Mutating a minibinder against an RNA polymerase sigma-24 subunit

The target is the RNA polymerase sigma-24 subunit (ECF subfamily) from Alkaliphilus.

Target sequence: MEKQDDDLIRDLKLKDLNAYHKLIEYYGEKLLRLAYIIIGDYQLAEDALQESYINIYRHINHFNEKSSLLTWVTRITINNAKQALKKKNKRAWNPLYHSINESSNSPPLTYDIIQKEEYEKVNKTLMSLPIKYREALYLHYYEELKIKEIANILDIGESGVKSRLQRGRTMLEEMLRKELD

Starting binder: MRSSRDFEDAIYRFIFRLTFALAALRARRNGGDPPDEALWEAMRQALREMPEFRDLSDEEAEEVIREVLRRLRR

Backbone model:
Amino acid sequence: MEKQDDDLIRDLKLKDLNAYHKLIEYYGEKLLRLAYIIIGDYQLAEDALQESYINIYRHINHFNEKSSLLTWVTRITINNAKQALKKKNKRAWNPLYHSINESSNSPPLTYDIIQKEEYEKVNKTLMSLPIKYREALYLHYYEELKIKEIANILDIGESGVKSRLQRGRTMLEEMLRKELD
Amino acid sequence: MRSSRDFEDAIYRFIFRLTFALAALRARRNGGDPPDEALWEAMRQALREMPEFRDLSDEEAEEVIREVLRRLRR
């Protein structure tokens, strides 16, 4: 994995298009799920991920490798997802903006339907948590990232990550207990 | 599983993944409550997706699931 990342980082910095296809192949599903956990809308999450790939392409030569490639691209994706959510809320009263999200330039319709159905399987209770708890729980328990990595990704202190995880666990347990009763 | 901390962390990873398994099960049944057998199979499948639990026997997997259910009830 680390050896695979080293080769991939080198090829991304050379702007090799095959490297970007490999990035999508290796990390695309993880990053899309993360974007969806933040946004709650499949099409907006897909759009945020596409913007993330553009940002990765533009800025890969500034990646100093003090963090892993996954940590770096995850941070970009979270930031883009939060920006996309912010724009969604700001433009809720403008009908013309909604037509952008209906673009037919997306992958084939069958692919869209299957992917949307998979993401709509996310537990409603989980989606009801405030974003700061959802993202922390997801990064730590689903993606298995260490506290220090999550702190870097979220740009908060390690104690803040631990606090979010502790509170998030309590909320998650309460909600699951009620759901299973 | 070497330490109690590692086991506790694995348990919370399972609990979190269980939210996805339950949502998928409900979606296949149009939101209706699943029968107990389907619920147990979904929990076993979620465990098998985790490296920590992939090699467990059916009996060991059931014990992990029972421990999680006890934890959620308290």
């Amino acid at each position: 994995m680390e050896k695979q990342d080293d080769d991939l980082i080198r090829d991304l910095k050379l702007k090799d298009l095959n490297a970007y296809h490999k990035l999508i192949e290796y990390y695309g599903e993880k990053l899309l799920r993360l974007a969806y956990i933040i946004i709650g809308d499949y099409q907006l999450a897909e759009d945020a991920l596409q913007e993330s790939y553009i940002n990765i392409y533009r800025h890969i030569n500034h990646f100093n490798e003090k963090s892993s490639l996954l940590t770096w691209v995850t941070r970009i994706t979270i930031n883009n997802a939060k920006q996309a959510l912010k724009k969604k809320n700001k433009r809720a009263w403008n009908p013309l903006y909604h037509s952008i999200n209906e673009s037919s330039n997306s992958p084939p319709l069958t692919y869209d339907i299957i992917q949307k159905e998979e993401y709509e399987k996310v537990n409603k209770t989980l989606m009801s948590l405030p974003i700061k708890y959802r993202e922390a729980l997801y990064l730590h328990y689903y993606e298995e990232l260490k506290i220090k990595e999550i702190a870097n990704i979220l740009d908060i202190g390690e104690s803040g990550v631990k606090s979010r995880l502790q509170r998030g666990r309590t909320m998650l347990e309460e909600m699951l207990r009620k759901e299973l009763d | 599983m070497r330490s109690s901390r590692d086991f506790e962390d694995a348990i919370y990873r399972f609990i979190f993944r269980l939210t996805f398994a339950l949502a998928a099960l409900r979606a296949r049944r149009n939101g209706g409550d699943p029968p107990d057998e389907a619920l147990w199979e979904a929990m076993r499948q979620a465990l098998r997706e985790m490296p920590e639990f992939r090699d467990l026997s059916d009996e060991e997997a059931e014990e992990v699931i029972r421990e999680v259910l006890r934890r959620l009830r308290r």

All structures and binding effects described here are predicted by computation, and none is a laboratory measurement.

Trial 1. The predicted consequence of Leu72Gln for complex formation is a loss. The mutation makes a hydrophobic side chain in the binder's third helix polar, but neither version docks convincingly, so contacts offer no explanation. The starting binder remains the template, the best design so far.

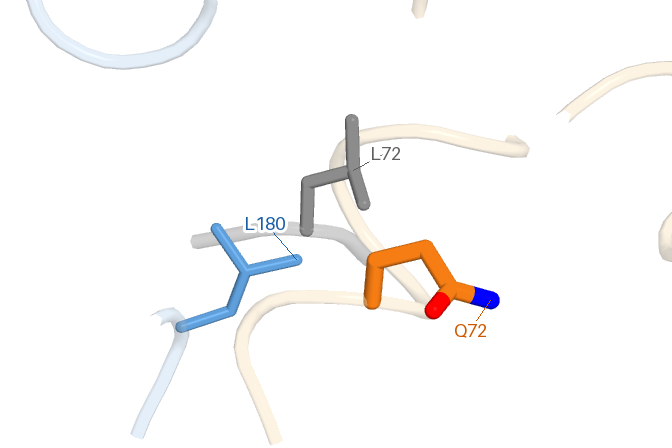
Leu72Gln near target Leu180, with the old binder overlaid on the new pose (old side chain gray, new one orange, target residues blue). The close-ups each come from a single predicted structure, whose polar contacts are dashed; some don't hold up in repeat predictions, and the text doesn't count them.

Trial 2. With the template as the baseline, Thr19Ile raises predicted affinity. A well-defined complex appears, with Ile19 in the binder's first helix resting against target Thr125, Leu172, Met175 and Leu176. This mostly nonpolar patch probably suits a hydrocarbon branch better than threonine's hydroxyl. Ile19 is carried forward.

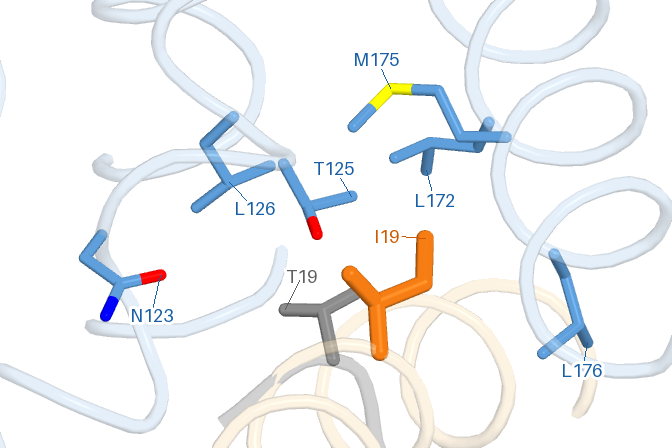
Thr19Ile among target Thr125, Leu126, Leu172, Met175 and Leu176.

Trial 3. When introduced together, Arg13Met, Leu18Trp, Ile19Met and Ala23Arg severely impair modelled binding. All lie in the first helix, where the original residues touch the target: Arg13 at Tyr141 and Glu144, Leu18 at Leu176, Ile19 at its nonpolar patch, and Ala23 at Lys121. The variant has no reliable pose and is dropped, with no single mutation identifiable as the cause.

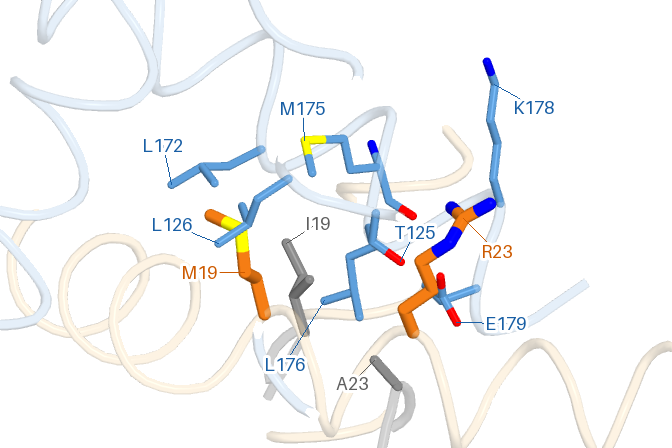
Ile19Met and Ala23Arg overlaid on the template's pose, near target Thr125, Met175, Leu176 and Glu179.

Trial 4. The computed binding verdict on Arg13Gly, Leu18Ser, Leu25Ala and Leu72Ala is much worse. In the template, Leu72 lies against target Glu173 and Leu176 and hydrogen-bonds through its backbone to Arg177, while Leu25 has no lasting target contact. Shrinking all four side chains may remove too much packing at once. Docking becomes uncertain, and the template stays.

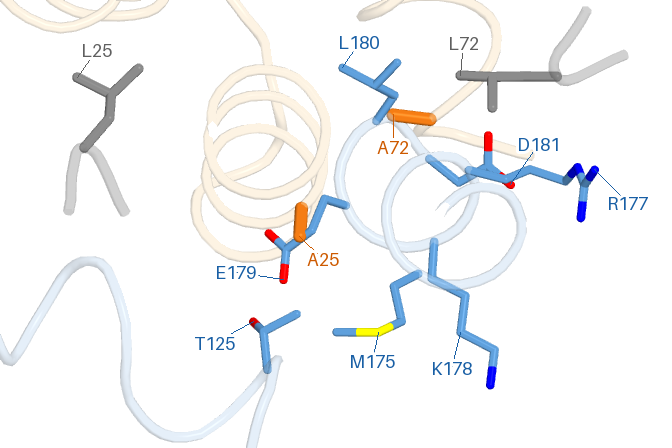
Leu72Ala and Leu25Ala overlaid on the template's pose, near target Met175, Arg177, Glu179 and Leu180.

Trial 5. Tyr12Asn, Arg17His and Arg26Tyr bring a large predicted loss in complex formation. In the template's first helix, Tyr12 packs against target Tyr141, Arg169 and Glu173 and hydrogen-bonds to the last. Arg17 and Arg26 form salt bridges with target Glu144 and Glu179, respectively. Giving up a ring and two charge pairs together plausibly explains why no clear pose survives. The set is discarded.

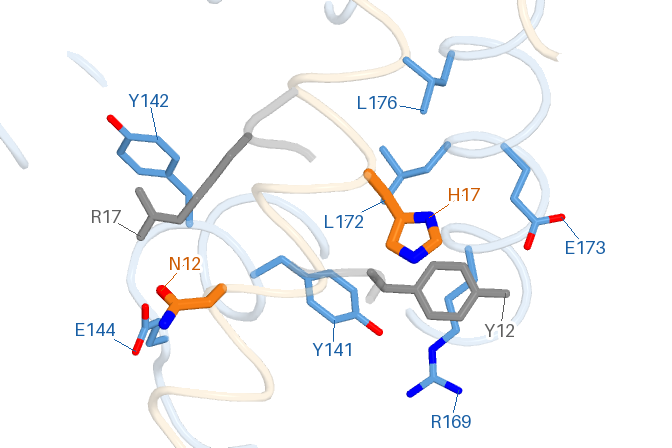
Tyr12Asn and Arg17His overlaid on the template's pose, near target Tyr141, Glu144, Arg169 and Glu173.

Trial 6. Relative to the template, Phe20Leu keeps predicted affinity near baseline. Phe20, in the first helix, reaches target Lys121, Val122, Leu126, Tyr138 and Tyr142. Leucine retains only Val122 and picks up Thr125, which binder Ile19 lets go. The ring therefore seems dispensable, but with no gain, Phe20 stays.

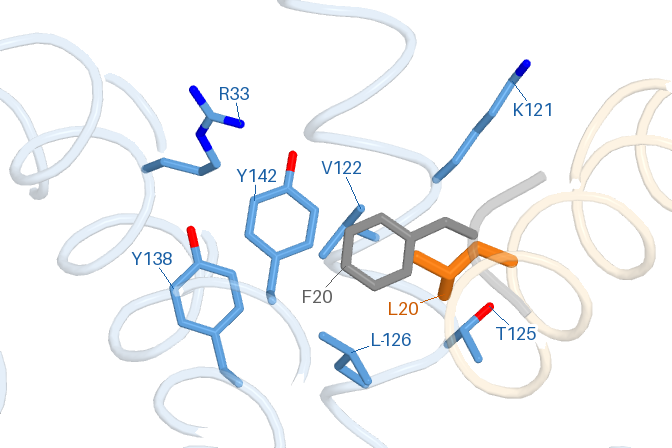
Phe20Leu among target Lys121, Val122, Thr125, Leu126, Tyr138 and Tyr142.

Trial 7. Introduced into this binder, Tyr12Asn, Ala27Asn and Leu39Trp are expected to impair binding badly. No dependable pose remains, and the template stands. Ala27 has no regular target contact, whereas Leu39, in the second helix, touches target Leu180. Both sets containing Tyr12Asn lose heavily, which suggests that the tyrosine matters, although crowding by tryptophan could contribute here.

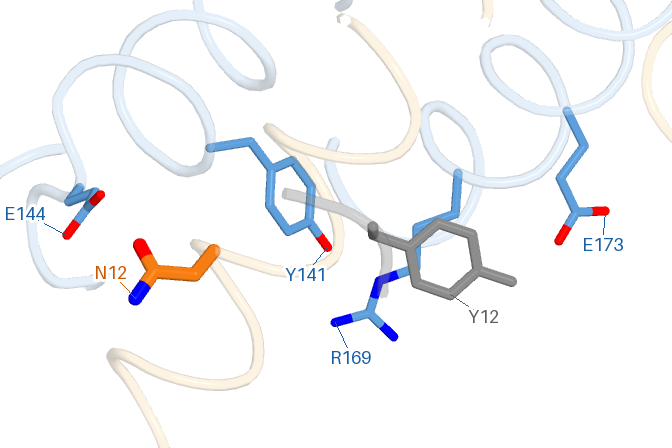
Tyr12Asn overlaid on the template's pose, near target Tyr141, Arg169 and Glu173.

Trial 8. For Leu39Ile, the modelled verdict is improved binding. Isoleucine only grazes target Leu180, against which leucine packs, but binder Met43 now settles onto that residue. Moving the side-chain branch closer to the backbone may let the second helix present its neighbouring residues better. This variant becomes the template.

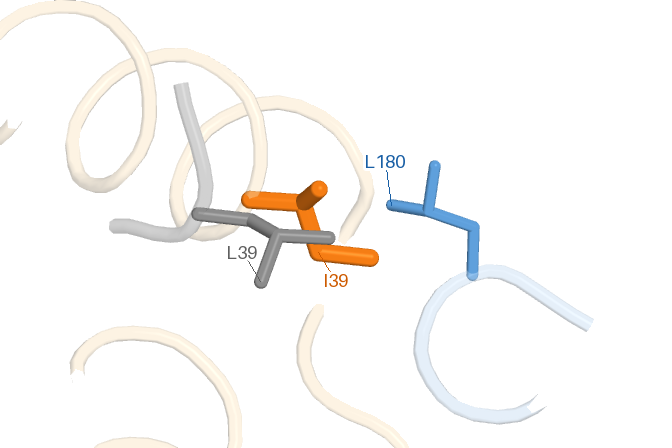
Leu39Ile beside target Leu180.

Trial 9. Leu18Ser, Phe20Ile, Ala23Arg and Arg71Ile together yield a predicted gain in complex formation. Arg23 forms a salt bridge with target Glu179, which alanine hardly reaches. Ile20 covers target Lys121, Val122 and Thr125, where phenylalanine in this template meets Val122 and Leu126. In the third helix, Ile71 packs on target Glu173, whereas arginine has no consistent partner. Binder Glu8 also pairs with target Arg169.

These additions appear to outweigh Ser18's withdrawal from target Leu176 and binder Phe16's lost contacts with target Leu137, Tyr138 and Tyr141. All four mutations are kept, with the credit shared.

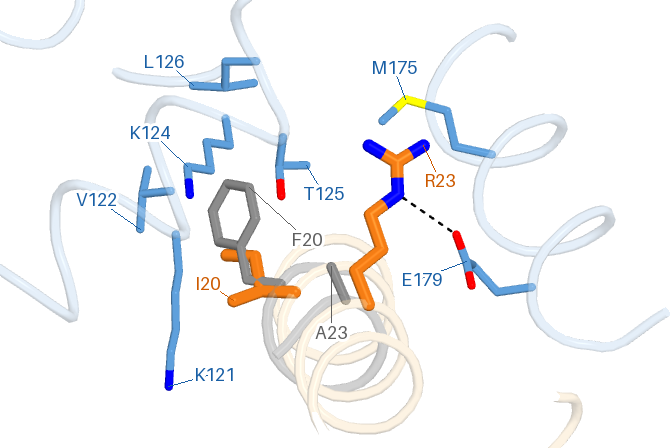
Phe20Ile and Ala23Arg near target Lys121, Val122, Thr125 and Glu179.

Trial 10. Against the template, Arg13Gly and Arg17His raise computed affinity. Glycine gives up Arg13's salt bridge to target Glu144 and most of its contact with Tyr141. However, His17 hydrogen-bonds to the backbone of target Tyr141 and packs on Tyr142, which Arg17 only brushes. Binder Asp9 gains contacts with target His140 and Tyr141, and binder Phe16 regains Tyr141. Shorter side chains may let the helix nestle against this aromatic stretch. Both mutations are retained, although each appeared earlier in a losing set.

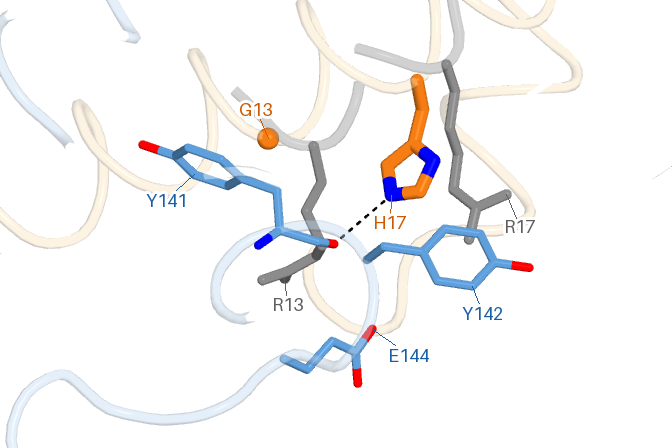
Arg13Gly and Arg17His near target Tyr141, Tyr142 and Glu144.

Trial 11. Introduced alone, Leu72Ala sharply impairs predicted binding. Alanine still touches target Leu176, but loses leucine's packing on Glu173 and the backbone hydrogen bond to Arg177. The binder shifts, and its Ile20 leaves target Thr125. In this template, leucine's bulk seems to steady the pose, so Leu72 stays.

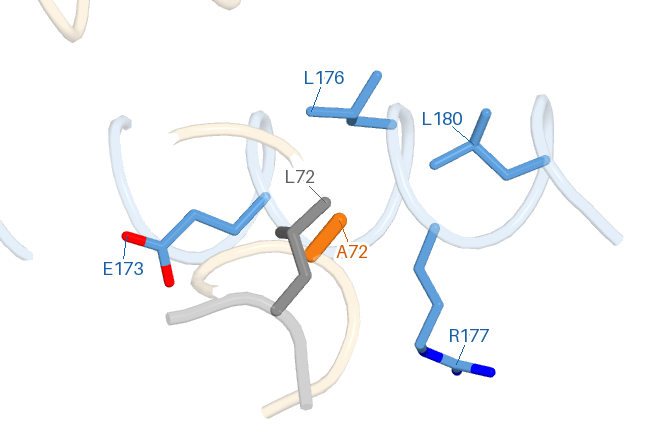
Leu72Ala near target Glu173, Leu176, Arg177 and Leu180.

Trial 12. The computed verdict on Ile15Met, Leu56Tyr and Leu72Ala is improved binding. Met15, in the first helix, keeps isoleucine's contacts with target Leu172 and Leu176 and extends to Glu173, the residue that Ala72 gives up. Ala72 now preserves the backbone bond to target Arg177, and binder Leu69 gains Leu180. Flexible methionine may fill the space that leucine vacates, which would explain why alanine is tolerated here. Loop position 56 makes no sustained target contact with either residue, though an indirect effect is possible. All three enter the template.

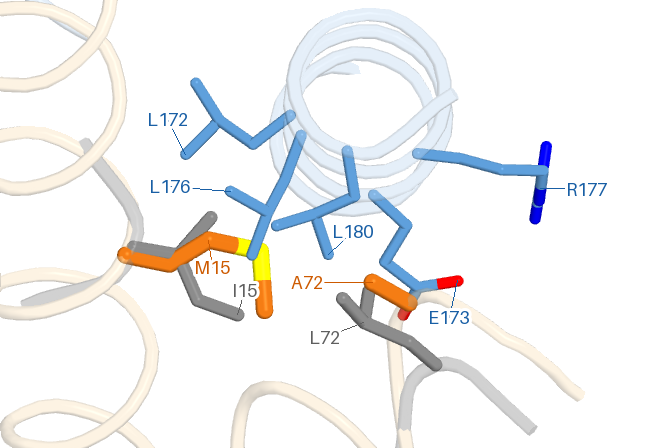
Leu72Ala and Ile15Met near target Leu172, Glu173, Leu176 and Arg177.

Trial 13. For complex formation, the predicted consequence of Met15Tyr is a large loss. The pose changes, and tyrosine meets target Leu17 instead of Leu172, Glu173 and Leu176. Binder Glu8, Ile20 and Ile71 lose target Arg169, Val122 and Glu173, respectively. A rigid ring probably cannot fit where isoleucine and methionine do. Met15 stays.

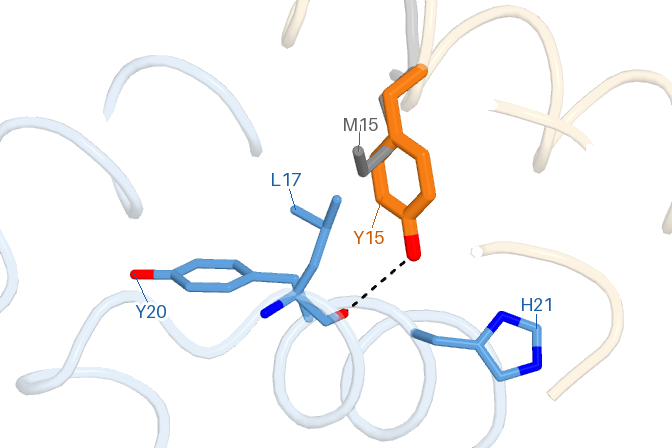
Met15Tyr near target Leu17, Tyr20 and His21, with the old binder overlaid on the new pose.

Trial 14. Compared with the template, Phe7Leu, Gln45Glu and Arg54Ala greatly lower modelled affinity. These residues, in the first helix, second helix and a loop, have no persistent target contacts, so the interface does not explain why the pose becomes unreliable. An effect on the binder's own fold is possible. None is kept.

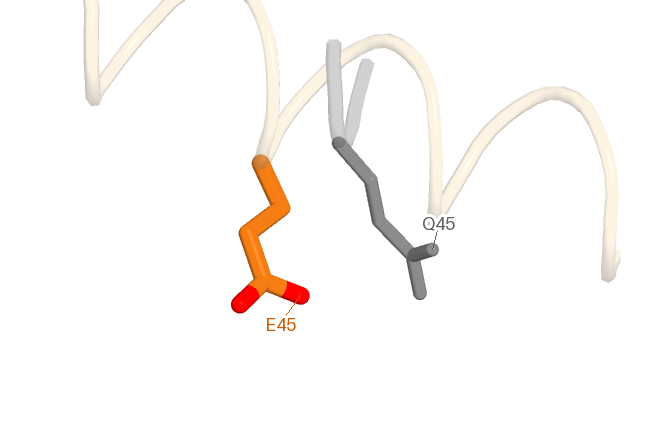
Gln45Glu overlaid on the template's pose, with no target residue close enough to draw.

Trial 15. When introduced together, Leu22Phe and Ala72Met strongly impair predicted binding. In the template, first-helix Leu22 rests on target Glu179, and Ala72 sits against Leu176. Both replacements are larger and could crowd the interface, especially with binder Met15 already reaching the same area as position 72. No convincing pose is available to check this, and the template is unchanged.

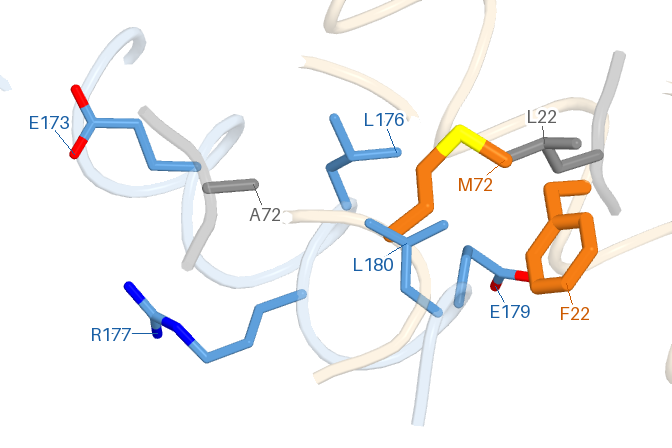
Ala72Met and Leu22Phe overlaid on the template's pose, near target Glu173, Leu176 and Glu179.

Trial 16. For Leu69Tyr, the computed binding verdict is far worse. Leu69, in the third helix, packs on target Leu180, whereas tyrosine finds no stable partner. The binder moves, and its Ile20 loses target Lys121 and Val122. The larger, more polar ring apparently fits poorly, so leucine remains.

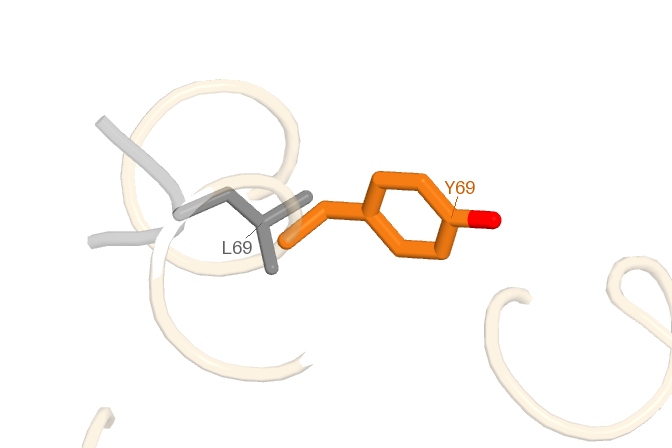
Leu69Tyr with the old binder overlaid on the new pose and no target residue close enough to draw.

Trial 17. Leu69Ile makes essentially no predicted difference to complex formation. Isoleucine preserves the packing on target Leu180, consistent with a preference for an aliphatic side chain of this size. Binder Ala72 adds packing on target Arg177, and binder Arg73 hydrogen-bonds to the Leu180 backbone, without a clear benefit. Leu69 stays.

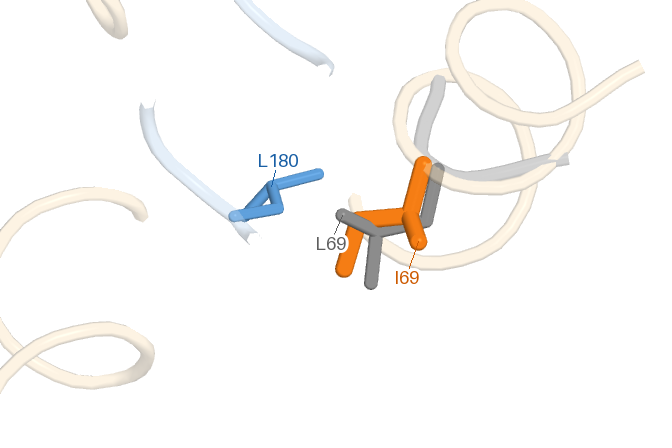
Leu69Ile beside target Leu180.

Trial 18. With the template as the baseline, Ala42Thr leaves expected affinity about the same. Neither residue at this second-helix position holds a contact with the target, which fits the neutral result. The mutation is not adopted.

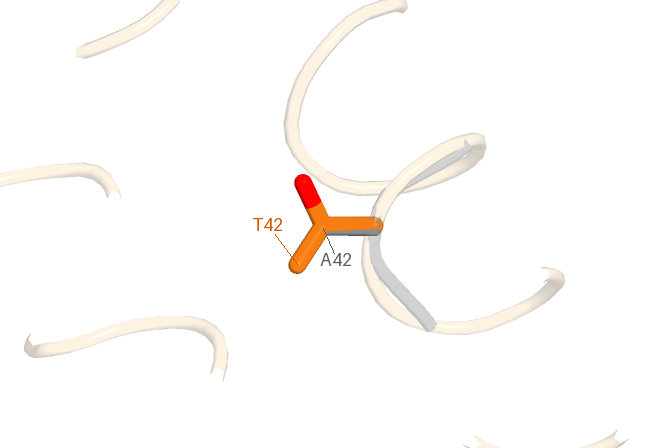
Ala42Thr, with no target residue close enough to draw.

The best design is the one from trial 12, which has a well-defined modelled interface and is predicted to bind far better than the start. It carries Arg13Gly, Ile15Met, Arg17His, Leu18Ser, Thr19Ile, Phe20Ile, Ala23Arg, Leu39Ile, Leu56Tyr, Arg71Ile and Leu72Ala.

Final binder: MRSSRDFEDAIYGFMFHSIIALRALRARRNGGDPPDEAIWEAMRQALREMPEFRDYSDEEAEEVIREVLRIARR

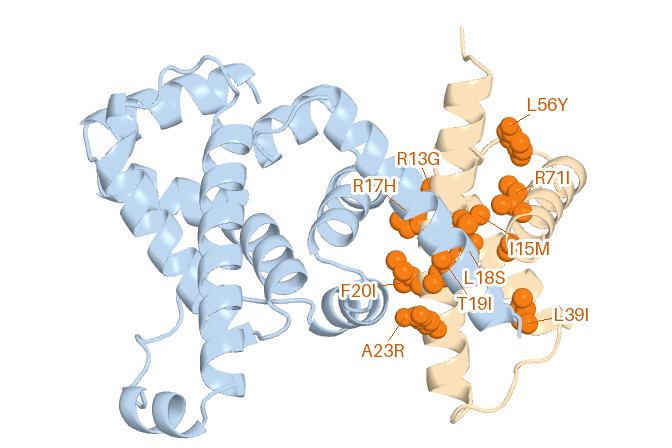
The final complex, with the target pale blue, the binder pale orange and side chains that differ from the start as orange spheres.

Against this target, the predictions favor a nonpolar face on the binder's first helix. Ile19 and flexible Met15 cover the patch around target Leu172 and Leu176, while Ile20 meets Val122 and Thr125. Binder Tyr12 and Phe16 lay aromatic rings against target Tyr141, whose backbone hydrogen-bonds to binder His17. Complementary charges surround this face: binder Glu8 and Asp9 pair with target Arg169, Arg23 and Arg26 with Glu179, and Arg74 with Glu173. The third helix adds aliphatic packing, with leucine or isoleucine at 69 on target Leu180 and Ile71 on Glu173.

The predictions disfavor tyrosine at binder position 15 or 69, and shrinking Leu72 without compensating changes. Less certainly, because these mutations come only in groups, they also discourage removing Tyr12 or Arg26, and enlarging positions 22 and 72 together once Met15 is in place.